Editing a minibinder against a Photobacterium GIY-YIG domain-containing protein

The target is a GIY-YIG domain-containing protein from Photobacterium, possibly one domain of it: MEICRKLNEACNSAFEEVLSQSGERVEILDLSKVLFKENGKLITGGLSLGIKLNTTGIYILESPTGELVYVGQGGKQKSTPLNDRILQELRLYTKSPKGSNGGTISKNIQQIDNIKFESKEQWRLFISSYKLKILHSESWEVSINLIEAFIMEAIKPKYNINK

The starting minibinder is: SAERAREKVSDEEAREVLREQIDRYAAVAERLDPDRRRVLRELRRQYEEVEEAIAEGRDLGLTRGFLDFVKRMVGLLIEKILA

Structure prediction before any mutation:
């Protein structure tokens, strides 16, 4: 418990150092501003992160208690752009007779925590208490898998089912 | 210092630093549990993809700051193992 907290704090400190020393970009998104209008109603049209992510990167989900709970990557050449990858990951996962749809974050949270989100609004209210940290760079395309592997081992995020 | 961190390094230097960090992690291998030995194999596999990309003539474009970040992350992994 205390060791996990110290590791999370050390990882957060390392992200700060990336900004100050490497020139790589670290973005911290307020998911409530991504998923809801200013008046508190759902955004019903296309979503936007409000920033341009045209690079390769890693996104890390931080719980309200500061635990790093999910890690993903995107934006490699010939793959889904990082913006689109993140927005897809934030969709509510649903299953129907025709198949499944939605993002892995909500799928894995429902599976690991044994809960079900009954609506898009319920899901967005839940996840809006979390922070999304995005670490990205124009130079990471080849090395991003190696970077992700280091981060996955250091954190062991509970919502990443396939390690 | 920020200008130094943005400095690109040669692919040869970047490769050497990455290899050194994997070897640094592997040096605690006798203390690794089965899961960490599996992670070490995965780290080595990912490094081989970097080597292949260099051999194919791809420009890594890595910065000194990025390599310092990798060094910091490996240090955290070692601290976790030794705790």
């Amino acid at each position: 418990m205390e060791i996990c907290r110290k590791l999370n704090e050390a990882c957060n400190s390392a992200f700060e150092e990336v900004l100050s020393q490497s020139g790589e970009r670290v973005e911290i998104l307020d998911l409530s501003k991504v998923l809801f209008k200013e008046n508190g109603k759902l955004i019903t049209g296309g979503l936007s992160l409000g920033i341009k992510l045209n690079t390769t990167g890693i996104y890390i989900l931080e719980s309200p208690t500061g635990e790093l709970v999910y890690v993903g990557q995107g934006g490699k050449q010939k793959s889904t752009p990082l913006n689109d990858r993140i927005l897809q990951e934030l969709r509510l996962y649903t299953k129907s007779p025709k198949g499944s749809n939605g993002g892995t974050i909500s799928k894995n949270i429902q599976q690991i925590d044994n809960i079900k989100f009954e609506s898009k609004e319920q899901w967005r209210l839940f996840i809006s208490s979390y922070k999304l940290k995005i670490l990205h760079s124009e130079s990471w395309e080849v090395s991003i898998n190696l970077i992700e592997a280091f981060i996955m081992e250091a954190i062991k995020p509970k919502y990443n089912i396939n390690k | 210092s920020a200008e130094r961190a943005r400095e690109k390094v040669s692919d040869e230097e970047a490769r050497e630093v990455l290899r050194e960090q994997i070897d640094r992690y592997a040096a605690v291998a006798e203390r690794l549990d089965p899961d960490r030995r599996r992670v070490l194999r995965e780290l080595r596999r990912q490094y081989e993809e970097v080597e292949e990309a260099i051999a194919e003539g791809r420009d890594l474009g890595l910065t000194r700051g990025f390599l310092d970040f990798v060094k910091r992350m490996v240090g955290l992994l070692i601290e976790k193992i030794l705790a």

Every structure described here, and every gain, loss or lack of change, is a computational estimate rather than a measurement.

The first mutant applies p.Ala5Phe + p.Gly65Lys to the starting binder, our initial baseline. Ala5, in binder helix 1, rests against target Gln21 and Ser22, while Gly65, in helix 4, grazes that serine. The mutant is predicted to bind more weakly and is dropped. It cannot be placed reliably on the target, so crowding by the larger side chains is only a possible explanation.

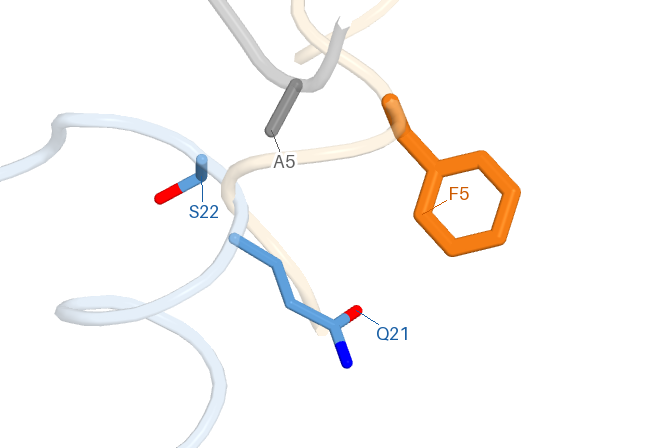
The p.Ala5Phe edit is overlaid on the baseline pose near target Gln21 and Ser22, with the old side chain gray, the new one orange and target residues blue. In every panel, a dashed line is a polar contact in that particular model; the description keeps to bonds found in a majority of the models.

Next, p.Phe66Ile + p.Phe69Met removes aromatic rings from helix 4. Binder Phe66 contacts target Trp140 and Ile147, and binder Phe69 contacts target Ala14, Phe15 and Ile151. The pair is computed to be unfavorable and is discarded. No dependable pose emerges; the replacements may fit this hydrophobic surface less well, but their effects cannot be separated.

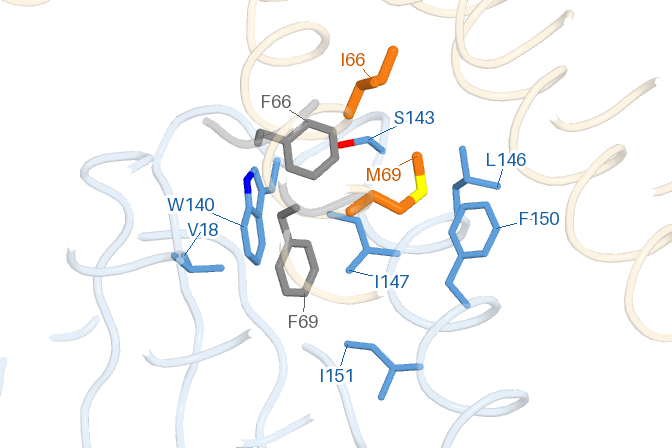
The p.Phe66Ile + p.Phe69Met edits are overlaid on the baseline pose near target Trp140, Ile147 and Ile151.

In p.Tyr25Leu + p.Phe69Tyr, the binder's Phe69 ring gains a hydroxyl, and its helix 2 loses a tyrosine that only brushes target Glu153. This mutant underperforms in silico, leaving the baseline in place. Its binding geometry is uncertain, though burying a hydroxyl among nonpolar side chains could be costly.

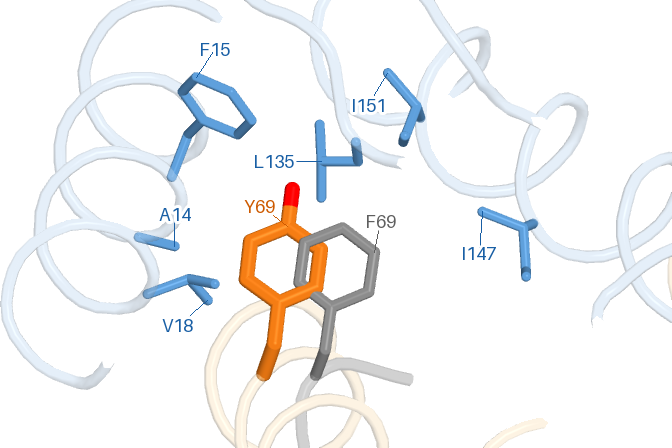
The p.Phe69Tyr edit is shown with target Ala14, Phe15, Ile147 and Ile151.

The mutant p.Arg58Ile + p.Leu77Glu changes a binder loop arginine at the fringe of target Glu141 and Val142, and a helix 4 leucine lying against target Glu153 and Ala154. It is predicted to be deleterious and is not kept. There is no trustworthy pose to inspect, but a new carboxylate beside target Glu153 would plausibly be repelled.

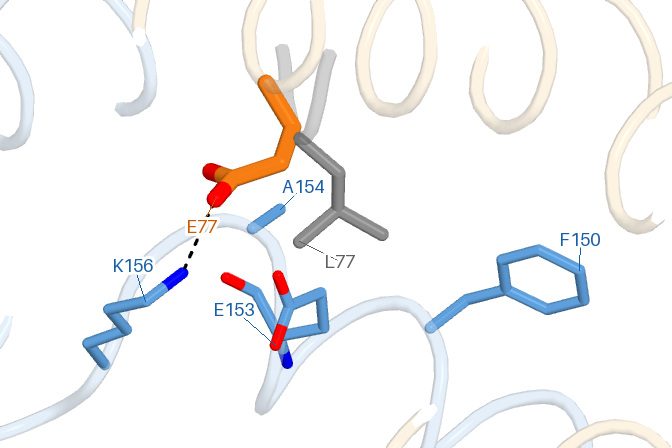
The p.Leu77Glu edit appears beside target Phe150, Glu153, Ala154 and Lys156.

With p.Ala2Ser + p.Arg36Gln, the binder changes at Ala2 in helix 1, which skims target Gln21, and Arg36 in helix 3, which forms a salt bridge with target Glu153. The mutant is predicted to bind much more tightly and becomes the baseline. Binder Ser2 contacts target Gln21 and hydrogen-bonds to the backbone of target Ser20, while binder Gln36 lies against target Glu153 and hydrogen-bonds to it. The pose shifts, bringing binder Val39 onto target Ala149 and Phe150 and taking binder Leu18 off target Leu146. The gain may reflect this reseating as much as either new side chain.

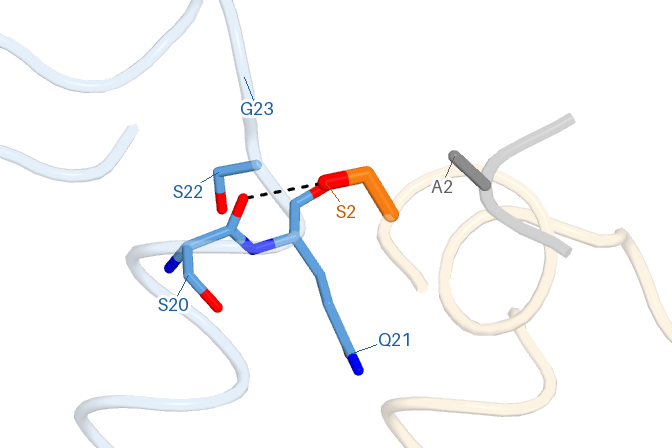
The p.Ala2Ser edit is shown with target Ser20, Gln21, Ser22 and Gly23.

On that baseline comes p.Gln46Ser + p.Arg72Lys. Binder Gln46, in helix 3, hydrogen-bonds to the target's Ser143 and Val142 backbone and touches its Leu146. Binder Arg72, in helix 4, meets target Ala14 and forms a salt bridge with target Glu17. The pair is predicted to be neutral and is not adopted. The serine scarcely reaches the target and the lysine finds no lasting partner, suggesting that the lost polar contacts contribute little overall.

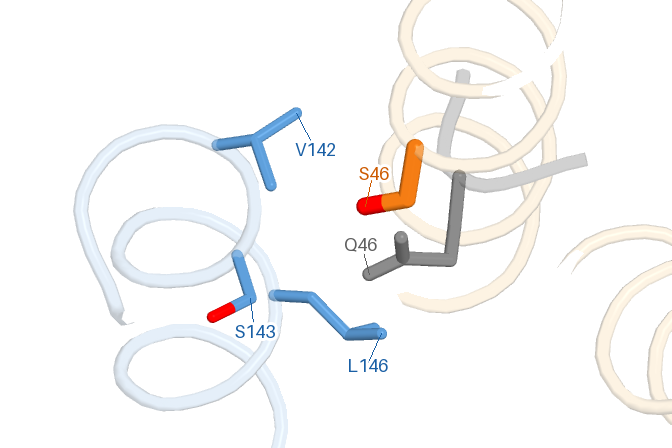
The p.Gln46Ser edit appears beside target Val142, Ser143 and Leu146.

In p.Thr63Val + p.Phe69Arg, the binder's loop threonine has no stable contact to lose, whereas its Phe69 now sits against target Ala14, Ile147 and Phe150. The mutant is computed to be strongly unfavorable and is rejected. It has no reliable pose. A likely cause is the cost of stripping water from a charged arginine in a nonpolar site.

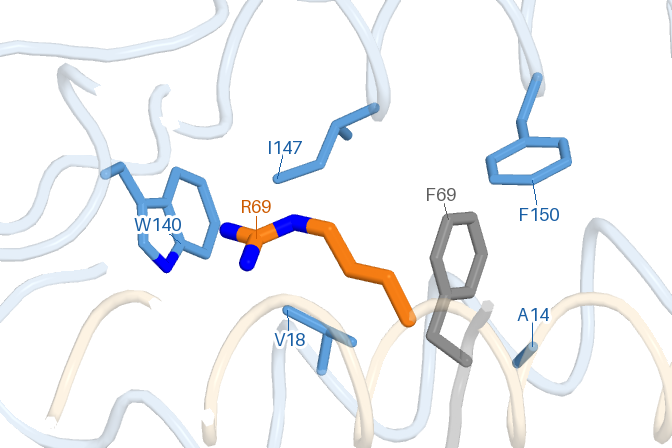
The p.Phe69Arg edit is overlaid on the baseline pose near target Ala14, Ile147 and Phe150.

The edits p.Leu43Tyr + p.Val70Phe enlarge binder residues in helices 3 and 4. Both originals touch target Phe150, and the leucine also touches target Leu146. Binding is predicted to be much weaker, so the baseline stands. No convincing placement is found, perhaps because the added rings need more room than this patch offers.

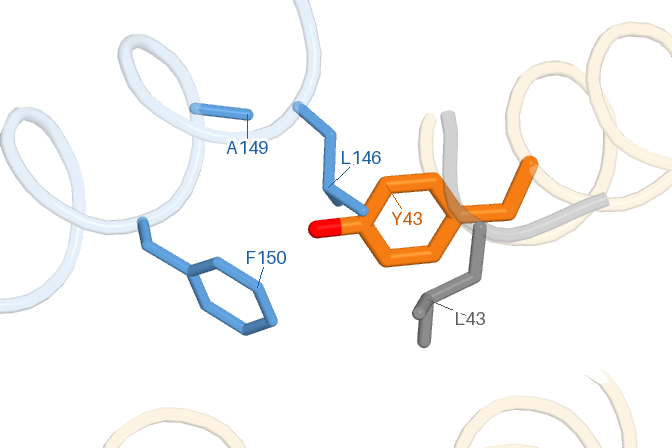
The p.Leu43Tyr edit is overlaid on the baseline pose near target Leu146, Ala149 and Phe150.

Both edits in p.Val39Ala + p.Glu42Lys fall in helix 3. Binder Val39 contacts target Ala149, Phe150 and Glu153, and binder Glu42 lies along target Asn145, Leu146 and Ala149. The mutant underperforms in silico and is set aside. The alanine retains only target Glu153, the lysine just grazes target Ala149, and a shift in pose separates binder Gln36 from target Glu153. Thinner packing along the helix probably contributes, although the charge reversal may matter too.

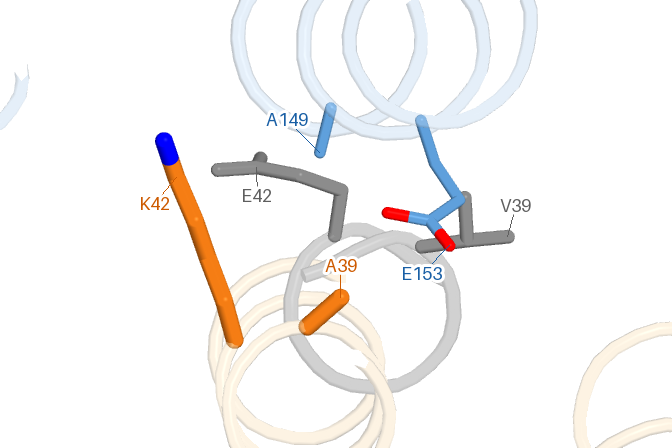
The p.Val39Ala + p.Glu42Lys edits are shown near target Ala149 and Glu153, with the old binder overlaid on the new pose.

The mutant p.Arg6Lys + p.Leu43Tyr again replaces the leucine facing target Leu146 and Phe150. Binder Arg6, in helix 1, touches target Ser22 and hydrogen-bonds to the backbone of target Gln21. The combination is predicted to be strongly deleterious and is discarded. The lysine touches target Ser22 and Gly23 without that hydrogen bond. The tyrosine adds contact with target Ala149, but the binder moves and its Gln36 loses target Glu153. The ring may be wedging the helix out of position.

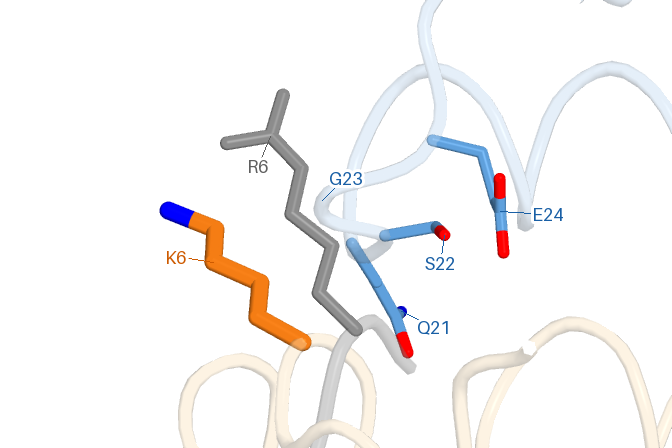
The p.Arg6Lys edit is shown with target Gln21, Ser22, Gly23 and Glu24.

In p.Arg6Leu + p.Val74Leu, the same arginine changes along with binder Val74, a helix 4 neighbor of target Phe150. Predicted binding is about the same, and the baseline is retained. Binder Leu6 rests on target Gln21, and binder Leu74 still meets target Phe150. The arginine's hydrogen bond thus looks dispensable, which casts more suspicion on the tyrosine in the previous mutant.

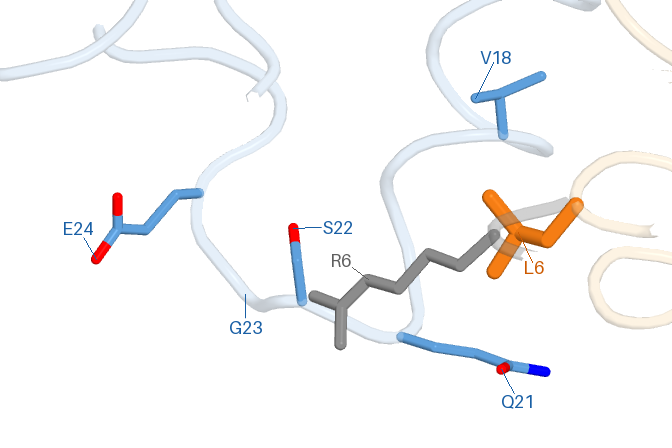
The p.Arg6Leu edit appears beside target Val18, Gln21 and Ser22.

The pair p.Gly61Leu + p.Leu76Met alters a binder loop glycine that brushes target Ser139 and a helix 4 leucine against target Leu7 and Ala10. It is computed to be neutral and is not carried forward. Binder Leu61 makes no persistent contact, and binder Met76 keeps target Leu7. Both sites seem peripheral enough to tolerate change.

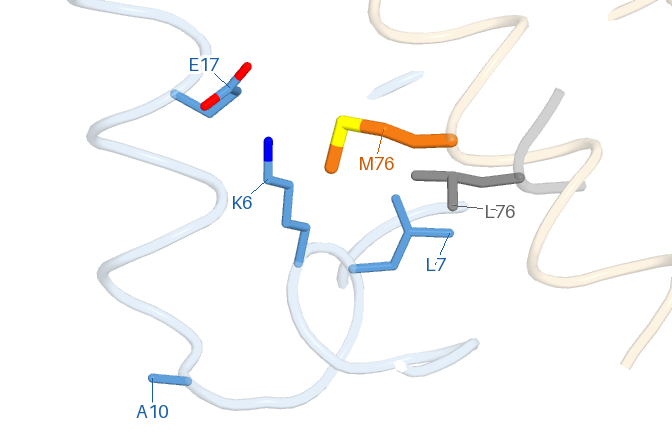
The p.Leu76Met edit is shown with target Lys6, Leu7 and Ala10.

With p.Gln36Tyr + p.Phe69Val, the binder gives up the glutamine bonded to target Glu153 and the ring against target Ala14, Ile147 and Phe150. The mutant performs about as well as the baseline in silico and does not replace it. Binder Tyr36 touches target Glu153 without a hydrogen bond, binder Val69 meets target Val18, and binder Lys80 gains a hydrogen bond to the backbone of target Ala154. Position 69 apparently can manage without a ring, though the edits might offset each other.

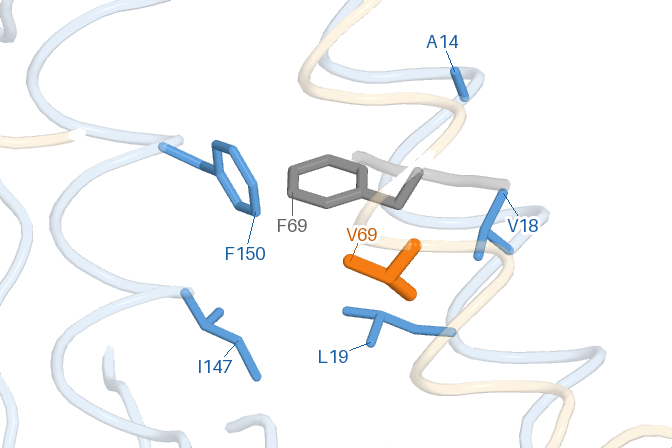
The p.Phe69Val edit appears among target Ala14, Val18, Ile147 and Phe150.

Next, p.Leu43Tyr + p.Leu76Met replaces the binder leucines that face target Leu146 and Phe150, and target Leu7 and Ala10, respectively. This mutant is predicted to bind much more weakly and is dropped. The methionine contacts target Ala10 and Cys11, and the tyrosine hydrogen-bonds to the backbone of target Ala149, yet the pose shifts and binder Gln36 again leaves target Glu153. Since the methionine is tolerated in another pairing and every Tyr43 mutant fares badly, excess bulk at binder position 43 is the likeliest cause.

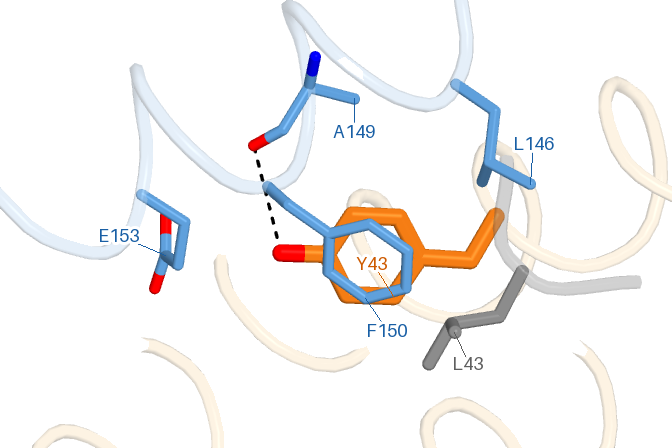
The p.Leu43Tyr edit is shown with target Leu146, Ala149, Phe150 and Glu153.

The mutant p.Pro34Arg + p.Leu77Ile changes a helix 3 proline with no regular target partner and a leucine that now contacts target Phe150 and Glu153. It is predicted to be beneficial, and both edits join the baseline. Binder Arg34 reaches target Asn162 and hydrogen-bonds to its backbone, binder Ile77 keeps the leucine's partners, and binder Asp35 settles against target Glu153. The arginine's reach may extend the interface, but a better fit by isoleucine could also contribute.

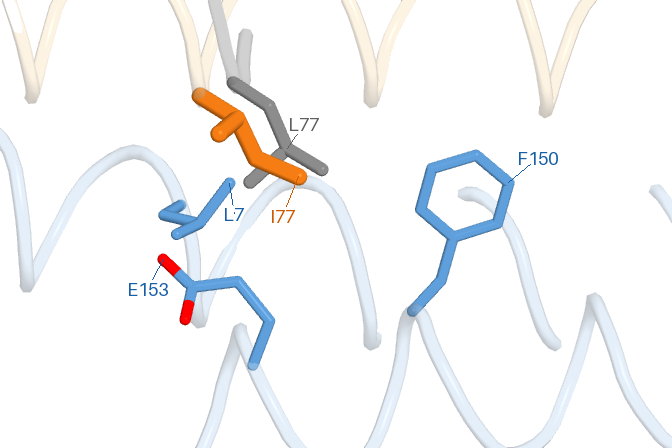
The p.Leu77Ile edit appears beside target Leu7, Phe150 and Glu153.

In p.Arg45Lys + p.Gln46Leu, adjacent helix 3 residues change. Binder Arg45 hardly reaches target Asn145, while binder Gln46 hydrogen-bonds to the target's Ser143 and Val142 backbone. The result is predicted to be neutral, so neither edit is kept. The lysine has no settled contact and the leucine leans on target Val142, again suggesting that the glutamine's hydrogen bonds are optional.

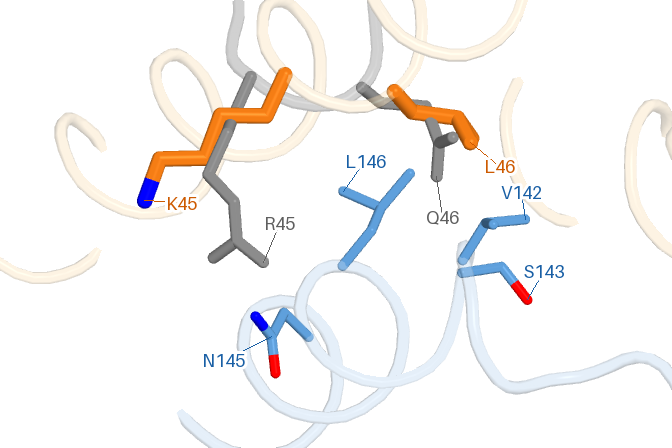
The p.Arg45Lys + p.Gln46Leu edits are shown with target Val142, Ser143, Asn145 and Leu146.

The pair p.Val39Leu + p.Glu79Lys lengthens the binder valine against target Ala149 and Phe150 and reverses the charge of a helix 4 glutamate touching target Ile3. It is computed to be unfavorable, and the baseline stays. Binder Leu39 adds contact with target Glu153, but binder Lys79 disengages, and binder Arg38 and Leu76 lose target Ala149 and Leu7, respectively. The longer side chain may disturb its neighbors, although the lysine could equally be responsible.

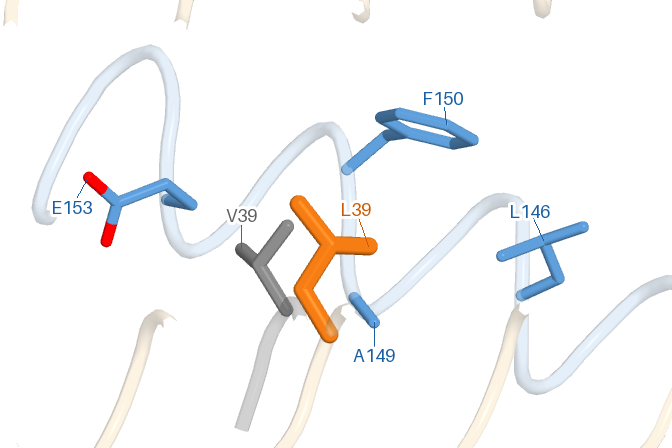
The p.Val39Leu edit appears beside target Leu146, Ala149, Phe150 and Glu153.

With p.Asp35Leu + p.Met73Gln, helix 3 loses an aspartate that forms a salt bridge with target Lys156 but presses against the like-charged target Glu153. Binder Met73, in helix 4, rests on target Phe150. The mutant outperforms the baseline in silico, and both edits are kept. Binder Leu35 lies against target Met152, Glu153 and Lys156, binder Gln73 retains target Phe150, and binder Phe69 gains target Phe15. Trading charge repulsion for nonpolar packing plausibly outweighs the lost salt bridge, though neither edit is tested alone.

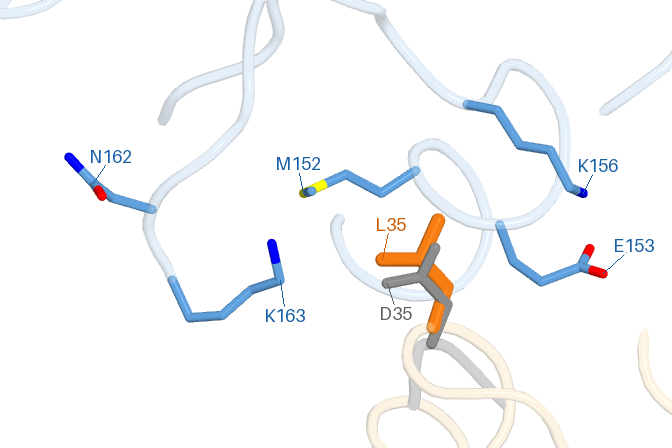
The p.Asp35Leu edit is shown with target Met152, Glu153 and Lys156.

The best design overall carries p.Ala2Ser + p.Pro34Arg + p.Asp35Leu + p.Arg36Gln + p.Met73Gln + p.Leu77Ile. It has a confidently modelled interface and is predicted to bind much more tightly than the starting binder.

Its sequence is: SSERAREKVSDEEAREVLREQIDRYAAVAERLDRLQRRVLRELRRQYEEVEEAIAEGRDLGLTRGFLDFVKRQVGLIIEKILA

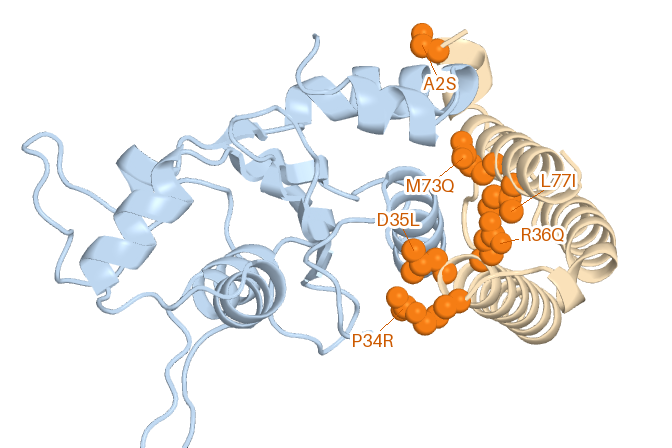
The whole final complex is shown with the target pale blue, the binder pale orange and the side chains that differ from the start as orange spheres.

The predictions favor a binder whose helices 3 and 4 fit closely around target Leu146, Ile147, Ala149 and Phe150. Binder Val39, Leu43, Val70, Val74 and Ile77 supply aliphatic side chains, and binder Phe66 and Phe69 add broad nonpolar surfaces. Size appears to matter most at binder position 43, where leucine is preferred to tyrosine. Valine is the safest choice at 39, since mutants with either alanine or leucine there underperform. Position 69 is best kept nonpolar, with valine tolerated in one pairing.

Around target Glu153, the favored binder has uncharged residues, leucine at 35 and glutamine at 36, with its Lys80 providing a salt bridge. At the edges, binder Ser2 meets target Gln21, and binder Arg34 ends up against target Lys163. Each retained edit arrives with a partner, so its individual value remains an inference. Binder positions 6, 46, 72 and 76 appear more forgiving.

The predictions argue against a charge at binder position 69, an acidic residue at 35 or 77, and added aromatic bulk at 43. They favor preserving the fit of both helices over gaining a local contact that displaces them.